Mutating a nanobody against an Hpt domain-containing protein

The target, an Hpt domain-containing protein from Tepidicaulis: MSEDNADEILARAHAAVAALKEGYRAQLVQDIETLRACLHALEGEQTDAEAPLQELFVTSHNVKGQAGTFGYDLITSISELLCEFLRAKPALSDDVVLIVRAHVDALSLLVDHDVEGNGGELGTEVVEKLKRLQEAA

The starting nanobody, numbered sequentially like the target: EVQLVESGGGLVQAGGSLRLSCAASGSISNIFFTGWYRQAPGKQRVVVASISPSGNTLYSNSVKGRFTISRDNAKNTVYLQMNSLKPEDTAVYYCWLLTLNFKSYWGQGTQVTVSS

Predicted starting complex, target first:
């Protein structure tokens, strides 16, 4: 196989990976919109909080499972914090709504800025604040 | 009970500079992130820049290298220095603030118009 053929195959592989990452970014934006919609449902008067809490859990679990593959390590960490909080199936309260809002708003900010990797010092700052919020509950 | 007031907008020629200010009042001891969004006519409001309490900054790719966000904690004011302005920077610029309990507040907006 000539070097020109190998370079061409590698270039096609890189383009395919880039296309997959762009598709995932669109999915990540959709997942954050789903989290926002669920948060809005929790903040309103509700007769059934089970459905939005379950969808928050499923959606955060999906983000946790997928985002790291595409280099979104900080988003993965925050989604894991939210997912683990919801795994305990907390009863709806003002504190639960506050905690959910904090994680969803943090994720929204980071997705708005397209933050990849662990976010460095900013990422540490966000994760520490969210952990302290969960601990105070 | 946090109020945000923007100033510094206006009309400027391409290549020019503007400095936006946003003063926060009310229960402001609990600020987490603050920053700027902008909304062009007929478009969604999009993030421009954000700054953390420790001074860590984020910029959208479209403004990186041209805009600088800063804050003055003593004055409870955030600034956006906008250099090398382009017509595509024309928008209403909104100050935005996220508190430590993760509640968002928005200013009224200030118009920035960049002519060719």
């Amino acid at each position: 196989m000539s070097e020109d053929n190998a370079d061409e195959i590698l270039a096609r592989a890189h383009a395919a990976v880039a296309a997959l990452k762009e598709g995932y970014r669109a999915q990540l934006v959709q997942d954050i919109e789903t989290l926002r919609a669920c948060l809005h449902a929790l903040e309103g008067e509700q007769t059934d909080a089970e459905a939005p809490l379950q969808e928050l859990f499923v959606t955060s679990h999906n983000v946790k499972g997928q985002a790291g593959t595409f280099g979104y390590d900080l988003i993965t960490s925050i989604s894991e914090l939210l997912c683990e909080f919801l795994r305990a199936k907390p009863a709806l309260s003002d504190d639960v709504v506050l905690i959910v809002r904090a994680h969803v708003d943090a994720l929204s900010l980071l997705v708005d800025h397209d933050v990849e990797g662990n976010g460095g010092e900013l990422g540490t700052e966000v994760v520490e604040k969210l952990k302290r919020l969960q601990e105070a509950a | 009970e946090v109020q945000l007031v923007e100033s510094g907008g206006g009309l400027v020629q391409a290549g020019g500079s503007l400095r936006l200010s946003c003063a926060a009042s009310g229960s402001i001891s609990n600020i987490f992130f603050t920053g700027w969004y902008r909304q062009a006519p007929g478009k969604q409001r999009v993030v421009v820049a954000s700054i953390s309490p420790s001074g860590n900054t984020l910029y959208s790719n479209s403004v990186k290298g041209r805009f600088t966000i800063s804050r003055d904690n003593a004055k409870n004011t955030v600034y956006l220095q906008m250099n090398s302005l382009k017509p595509e920077d024309t928008a209403v610029y909104y100050c935005w603030l996220l508190t430590l309990n993760f509640k968002s507040y928005w200013g009224q907006g200030t118009q920035v118009t960049v002519s060719s």

All structures and binding effects here are model predictions, and experiments might show something different.

What happens when the nanobody's Ser54 changes to Pro and Leu100 to Phe? Ser54 in CDR2 hydrogen-bonds to target Glu125 through backbone and side chain, while Leu100 in CDR3 rests against target Lys129.

Result: The modelled interaction gets weaker, with no reliable pose. Proline lacks both a hydroxyl and a backbone NH, which may explain the loss, though Phe100 could also contribute.

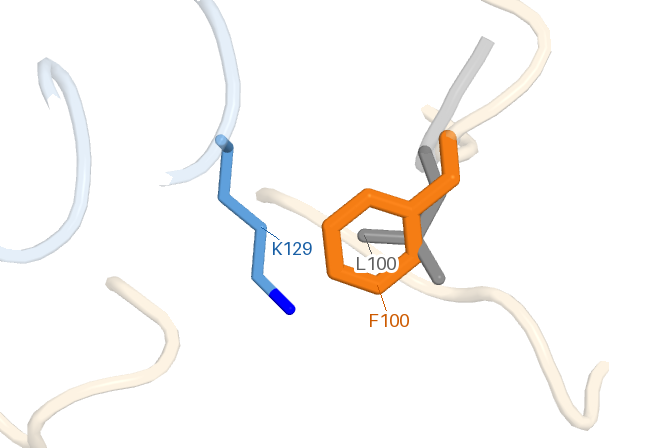
Leu100 to Phe, overlaid on the parent pose near Lys129, with the old side chain gray, the new one orange and target residues blue. These views use one predicted model apiece and draw its polar contacts as dashes; only those that persist from model to model count as bonds in the text.

How do Ser52 to Asn and Phe102 to Leu fare? Ser52 hydrogen-bonds to target Glu125, and Phe102 lies against target Ala102, Ala106 and Leu130.

Result: Computed binding goes down, and the pose is uncertain. Leucine may fill that hydrophobic patch less well, or asparagine may misplace the hydrogen bond.

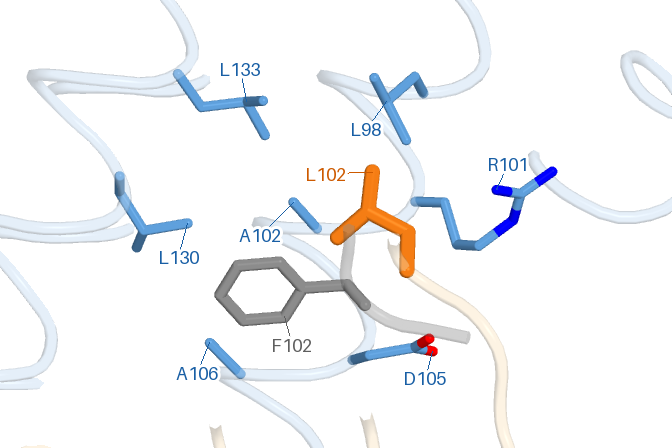
Phe102 to Leu, overlaid on the parent pose near target Ala102, Ala106 and Leu130.

What about Phe102 to Tyr alone, on that same patch?

Result: The calculation disfavors it and finds no dependable pose. The only addition is a hydroxyl, which probably sits poorly among nonpolar side chains.

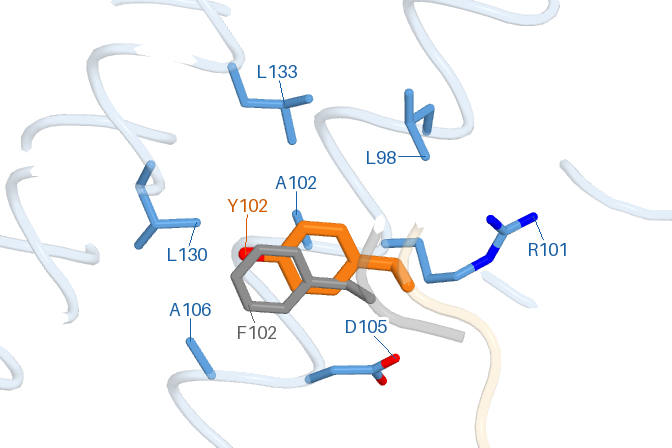
Phe102 to Tyr, overlaid on the parent pose near target Ala102, Ala106 and Leu130.

What follows from Ser50 to Gln with Ser54 to Arg? Ser50 nestles against target His113 and hydrogen-bonds to it, while Ser54 holds target Glu125.

Result: Predicted binding drops, leaving the pose unresolved. Longer side chains may overshoot partners that serine reaches at close range.

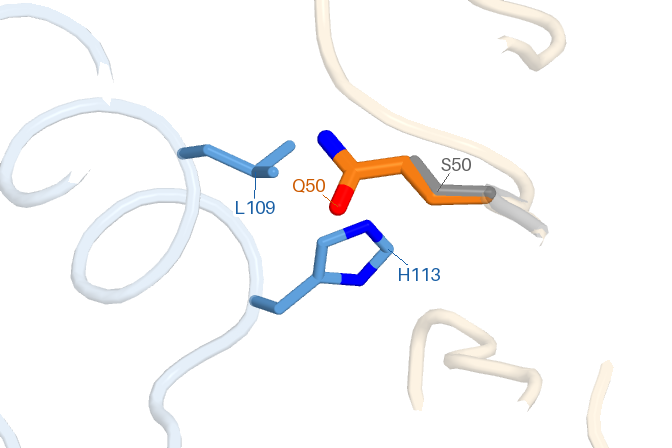
Ser50 to Gln, overlaid on the parent pose near target Leu109 and His113.

What do Ser52 to Arg and Leu100 to Val do? The original residues contact target Glu125 and Lys129, respectively.

Result: The modelled interaction weakens, without a settled pose. Arginine complements glutamate in charge but may be too long here; valine's share is unknown.

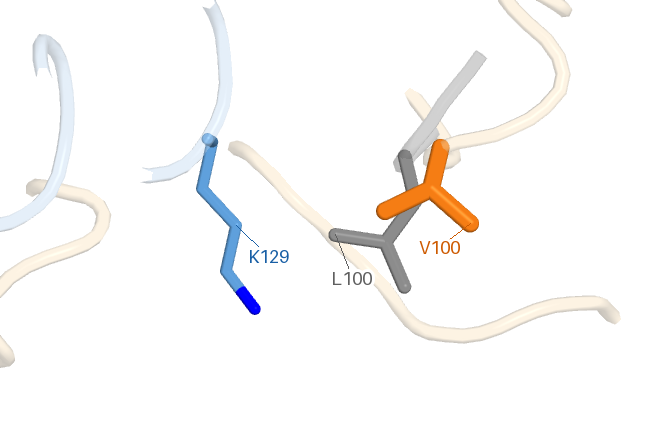
Leu100 to Val, overlaid on the parent pose near target Lys129.

How does the nanobody respond to Ser50 to Lys and Ser54 to Gly? These serines bond to target His113 and Glu125, respectively.

Result: Computed binding falls, and no clear pose emerges. Lysine may crowd His113, while glycine gives up the hydroxyl facing Glu125.

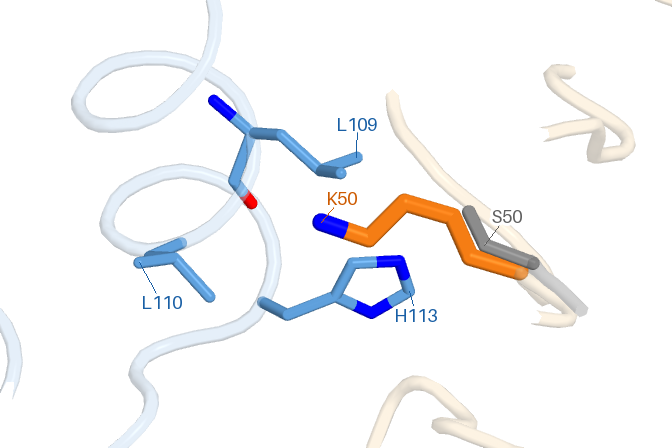
Ser50 to Lys, overlaid on the parent pose near target Leu109, Leu110 and His113.

What comes of Ser52 to Thr with Ser104 to Gln? Ser52 bonds to target Glu125, whereas Ser104 in CDR3 has no lasting contact.

Result: The modelled interaction gets stronger, and this candidate becomes the parent sequence. Thr52 keeps the hydrogen bond and also presses against target Leu122 and Glu125, while Gln104 grazes target Asp105. Phe102 gains target Leu98 but loses Leu130, and the nanobody's Phe33 loses Leu122. Threonine's extra methyl plausibly improves the fit, though neither mutation is tested alone.

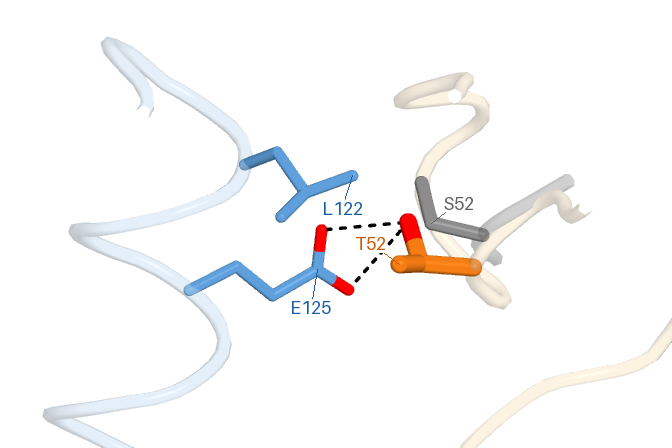
Ser52 to Thr beside target Leu122 and Glu125.

What is the effect of Ser50 to Arg and Tyr59 to Leu? Ser50 bonds to target His113, which Tyr59 in CDR2 only brushes.

Result: Computed binding drops sharply, with no trustworthy pose. Crowding by arginine seems likely, although losing the tyrosine may matter too.

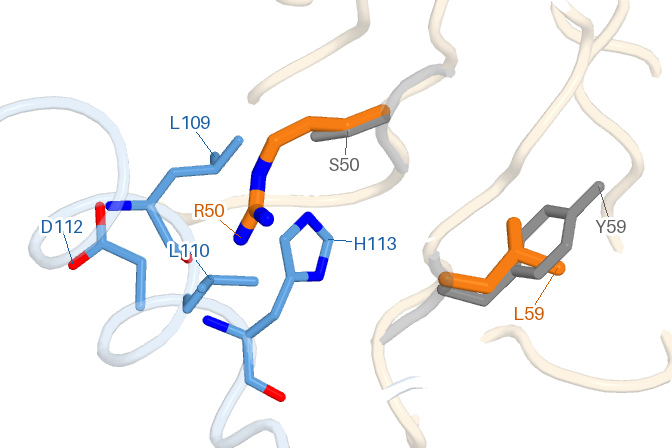
Ser50 to Arg and Tyr59 to Leu, overlaid on the parent pose near target Asp112 and His113.

How do Phe32 to Arg and Pro53 to Arg turn out? Phe32 in CDR1 covers target Val126, Lys129 and Leu130, and Pro53 lightly touches target Glu125 and Lys129.

Result: The calculation strongly disfavors the pair and cannot place the nanobody reliably. The mutations remove an aromatic ring from a hydrophobic surface and probably bring positive charge too near Lys129.

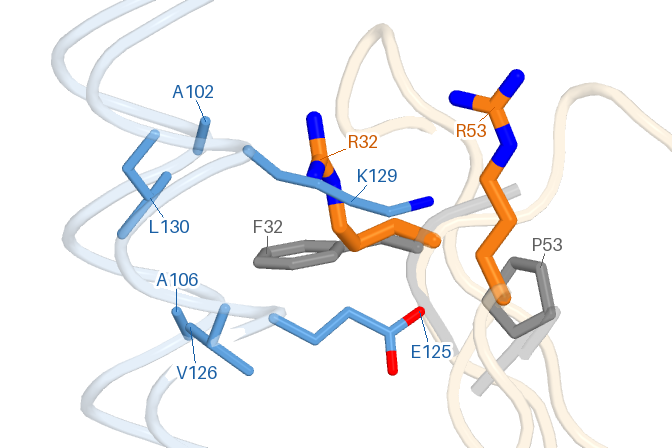
Phe32 to Arg and Pro53 to Arg, overlaid on the parent pose near target Glu125, Val126, Lys129 and Leu130.

What if the nanobody's Leu98 changes to Lys? This CDR3 leucine lies against target Asp105.

Result: Computed binding goes up, and Lys98 joins the parent sequence. It keeps the contact and adds a salt bridge to Asp105. This mutation is made alone, and pairing the aspartate with a positive charge is the likely reason for the gain.

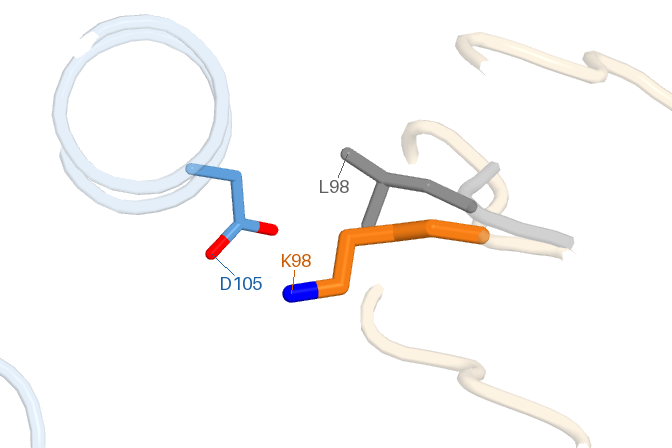
Leu98 to Lys beside target Asp105.

What happens with Phe33 to Tyr and Thr52 to Asp? Phe33 in CDR1 contacts target Leu109 and Val126, while Thr52 meets target Leu122 and bonds to Glu125.

Result: The modelled interaction gets much weaker, and the pose is doubtful. Aspartate probably repels Glu125, and tyrosine's hydroxyl may suit its nonpolar neighbors poorly.

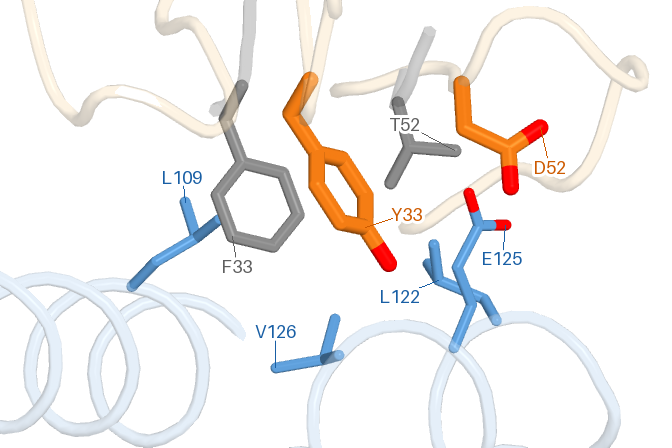
Phe33 to Tyr and Thr52 to Asp near target Leu109, Leu122, Glu125 and Val126.

What about Ser50 to Leu with Thr52 to Ile? The existing residues hydrogen-bond to target His113 and Glu125, respectively.

Result: Predicted binding falls steeply, with no firm pose. Both replacements are bulkier and lack a hydroxyl, likely leaving those polar partners unsatisfied.

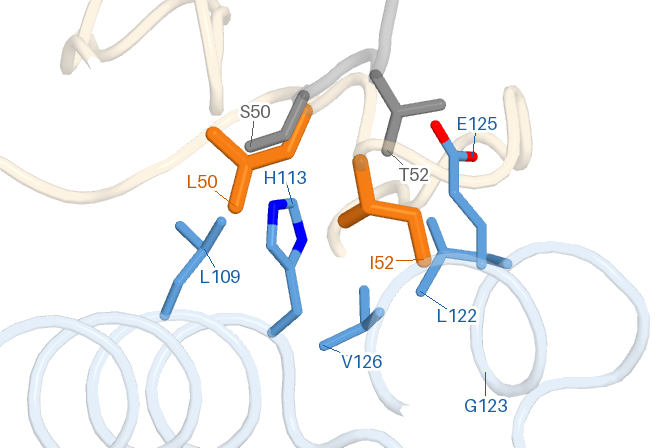
Ser50 to Leu and Thr52 to Ile, overlaid on the parent pose near target His113, Leu122 and Glu125.

How does Thr52 to Ile fare alongside Tyr59 to Lys? Thr52 touches target Leu122 and bonds to Glu125, while Tyr59 skims target His113.

Result: This candidate is heavily disfavored by the calculation. Ile52 still touches Leu122 and Glu125 but makes no hydrogen bond, and Lys59 still skims His113. The nanobody's Asn56 and the backbone of Ser54 also lose their bonds to Glu125. This suggests that the hydroxyl at 52 supports a wider network, though Lys59 may share responsibility.

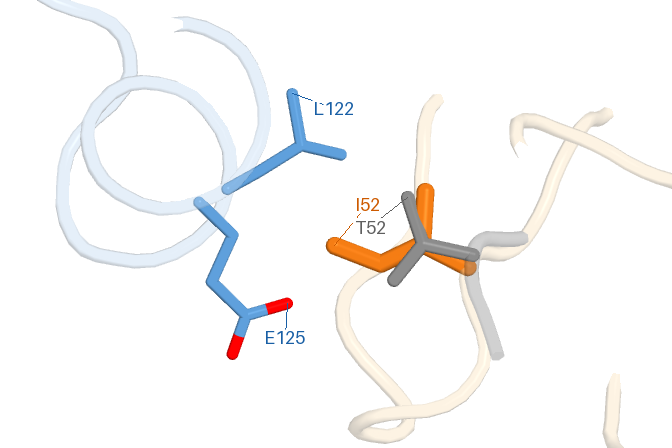
Thr52 to Ile beside target Leu122 and Glu125.

What do Pro53 to Ser and Lys103 to Asn bring? Pro53 sits at the edge of target Glu125 and Lys129, and Lys103 in CDR3 has no persistent contact.

Result: The calculation favors the pair, so both enter the parent sequence. Ser53 hydrogen-bonds to Glu125 and Lys129, while Asn103 makes no stable contact in this candidate. A hydroxyl can both donate and accept, which may suit these oppositely charged neighbors, but its effect is not isolated.

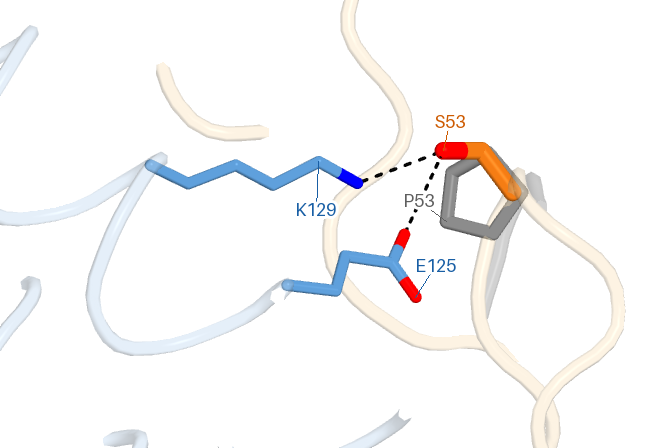
Pro53 to Ser beside target Glu125 and Lys129.

What follows from Leu58 to Phe and Lys98 to Gln? Leu58 in CDR2 fits against target His113, Val115 and Leu122, and Lys98 pairs with target Asp105.

Result: Computed binding goes far down, and the pose becomes unreliable. Neutral glutamine cannot keep the salt bridge, and phenylalanine may be too large for leucine's space.

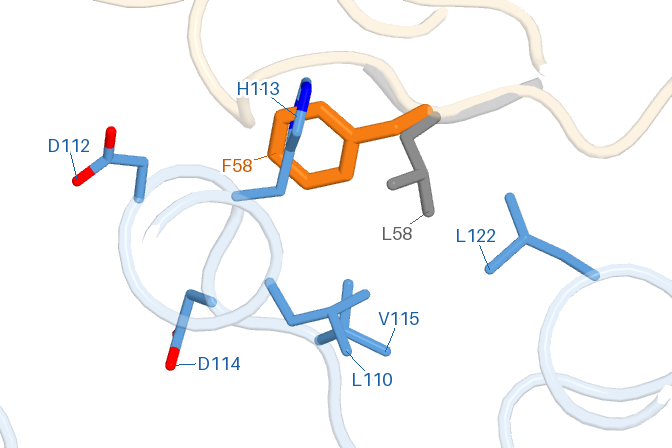
Leu58 to Phe, overlaid on the parent pose near target His113, Val115 and Leu122.

What is the effect of Thr34 to Met and Leu100 to Ser? Thr34 in CDR1 has no regular contact, and Leu100 now only grazes the target's Leu98.

Result: The modelled interaction strengthens, and both mutations are kept. Ser100 makes a backbone hydrogen bond to target Lys129, while Met34 forms no steady contact. The nanobody's Phe32, Asn101 and Phe102 gain target Glu125, Leu98 and Ala102, respectively. Phe32 loses target Ala106 and Leu130, and Phe33 loses Val126. Serine may let the loop settle differently, but the contacts cannot reveal methionine's role.

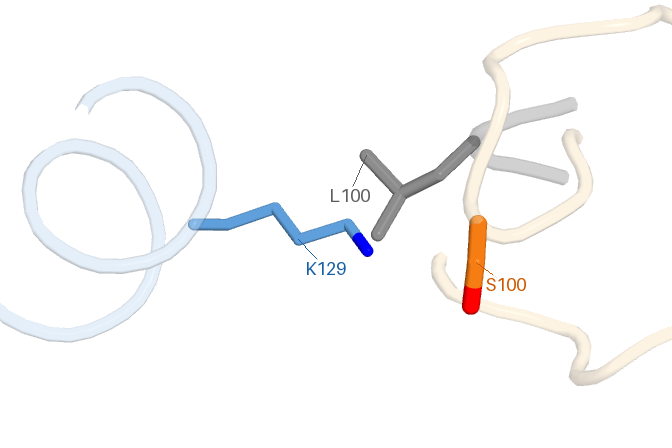
Leu100 to Ser beside target Lys129.

This candidate is the best overall, with predicted binding far stronger than at the start and a confidently modelled interface. It carries Met34, Thr52, Ser53, Lys98, Ser100, Asn103 and Gln104.

The final sequence: EVQLVESGGGLVQAGGSLRLSCAASGSISNIFFMGWYRQAPGKQRVVVASITSSGNTLYSNSVKGRFTISRDNAKNTVYLQMNSLKPEDTAVYYCWLKTSNFNQYWGQGTQVTVSS

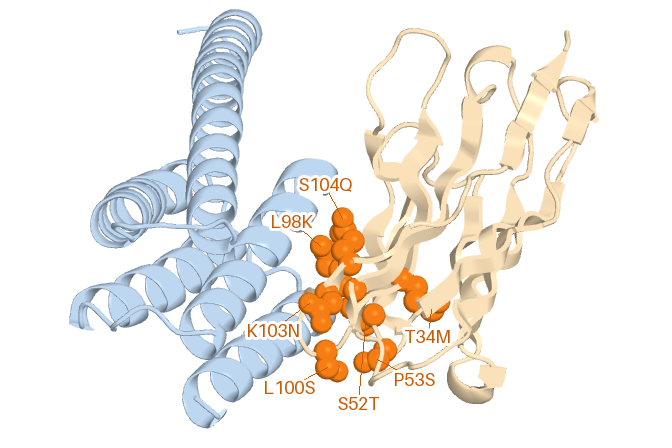
The final complex, with the target pale blue, the nanobody pale orange and side chains that differ from the start as orange spheres.

Against this largely helical site, the predictions favor small polar side chains in CDR2: Ser50 at target His113, and Thr52, Ser54 and Asn56 around target Glu125. Ser53 belongs to a favored pair, although its hydrogen bonds are not among the final model's contacts. A positive charge at nanobody position 98, facing target Asp105, has the most direct support. In the final model, Ser100 also bonds to target Lys129, Asn103 to target Arg101, and framework Tyr37 to target Asp112.

The predictions also favor keeping the hydrophobic contacts: Phe32 on target Val126 and Lys129, Phe33 and the untested Trp96 on Leu109, Leu58 on Val115 and Leu122, and Phe102 on Ala102, Ala106, Leu130 and Leu133. They argue against tyrosine at 102. More tentatively, since these mutations come in pairs, they argue against bulk at 50 or 58, losing the hydroxyl at 52 or 54, and arginine at 32 or 53 near target Lys129.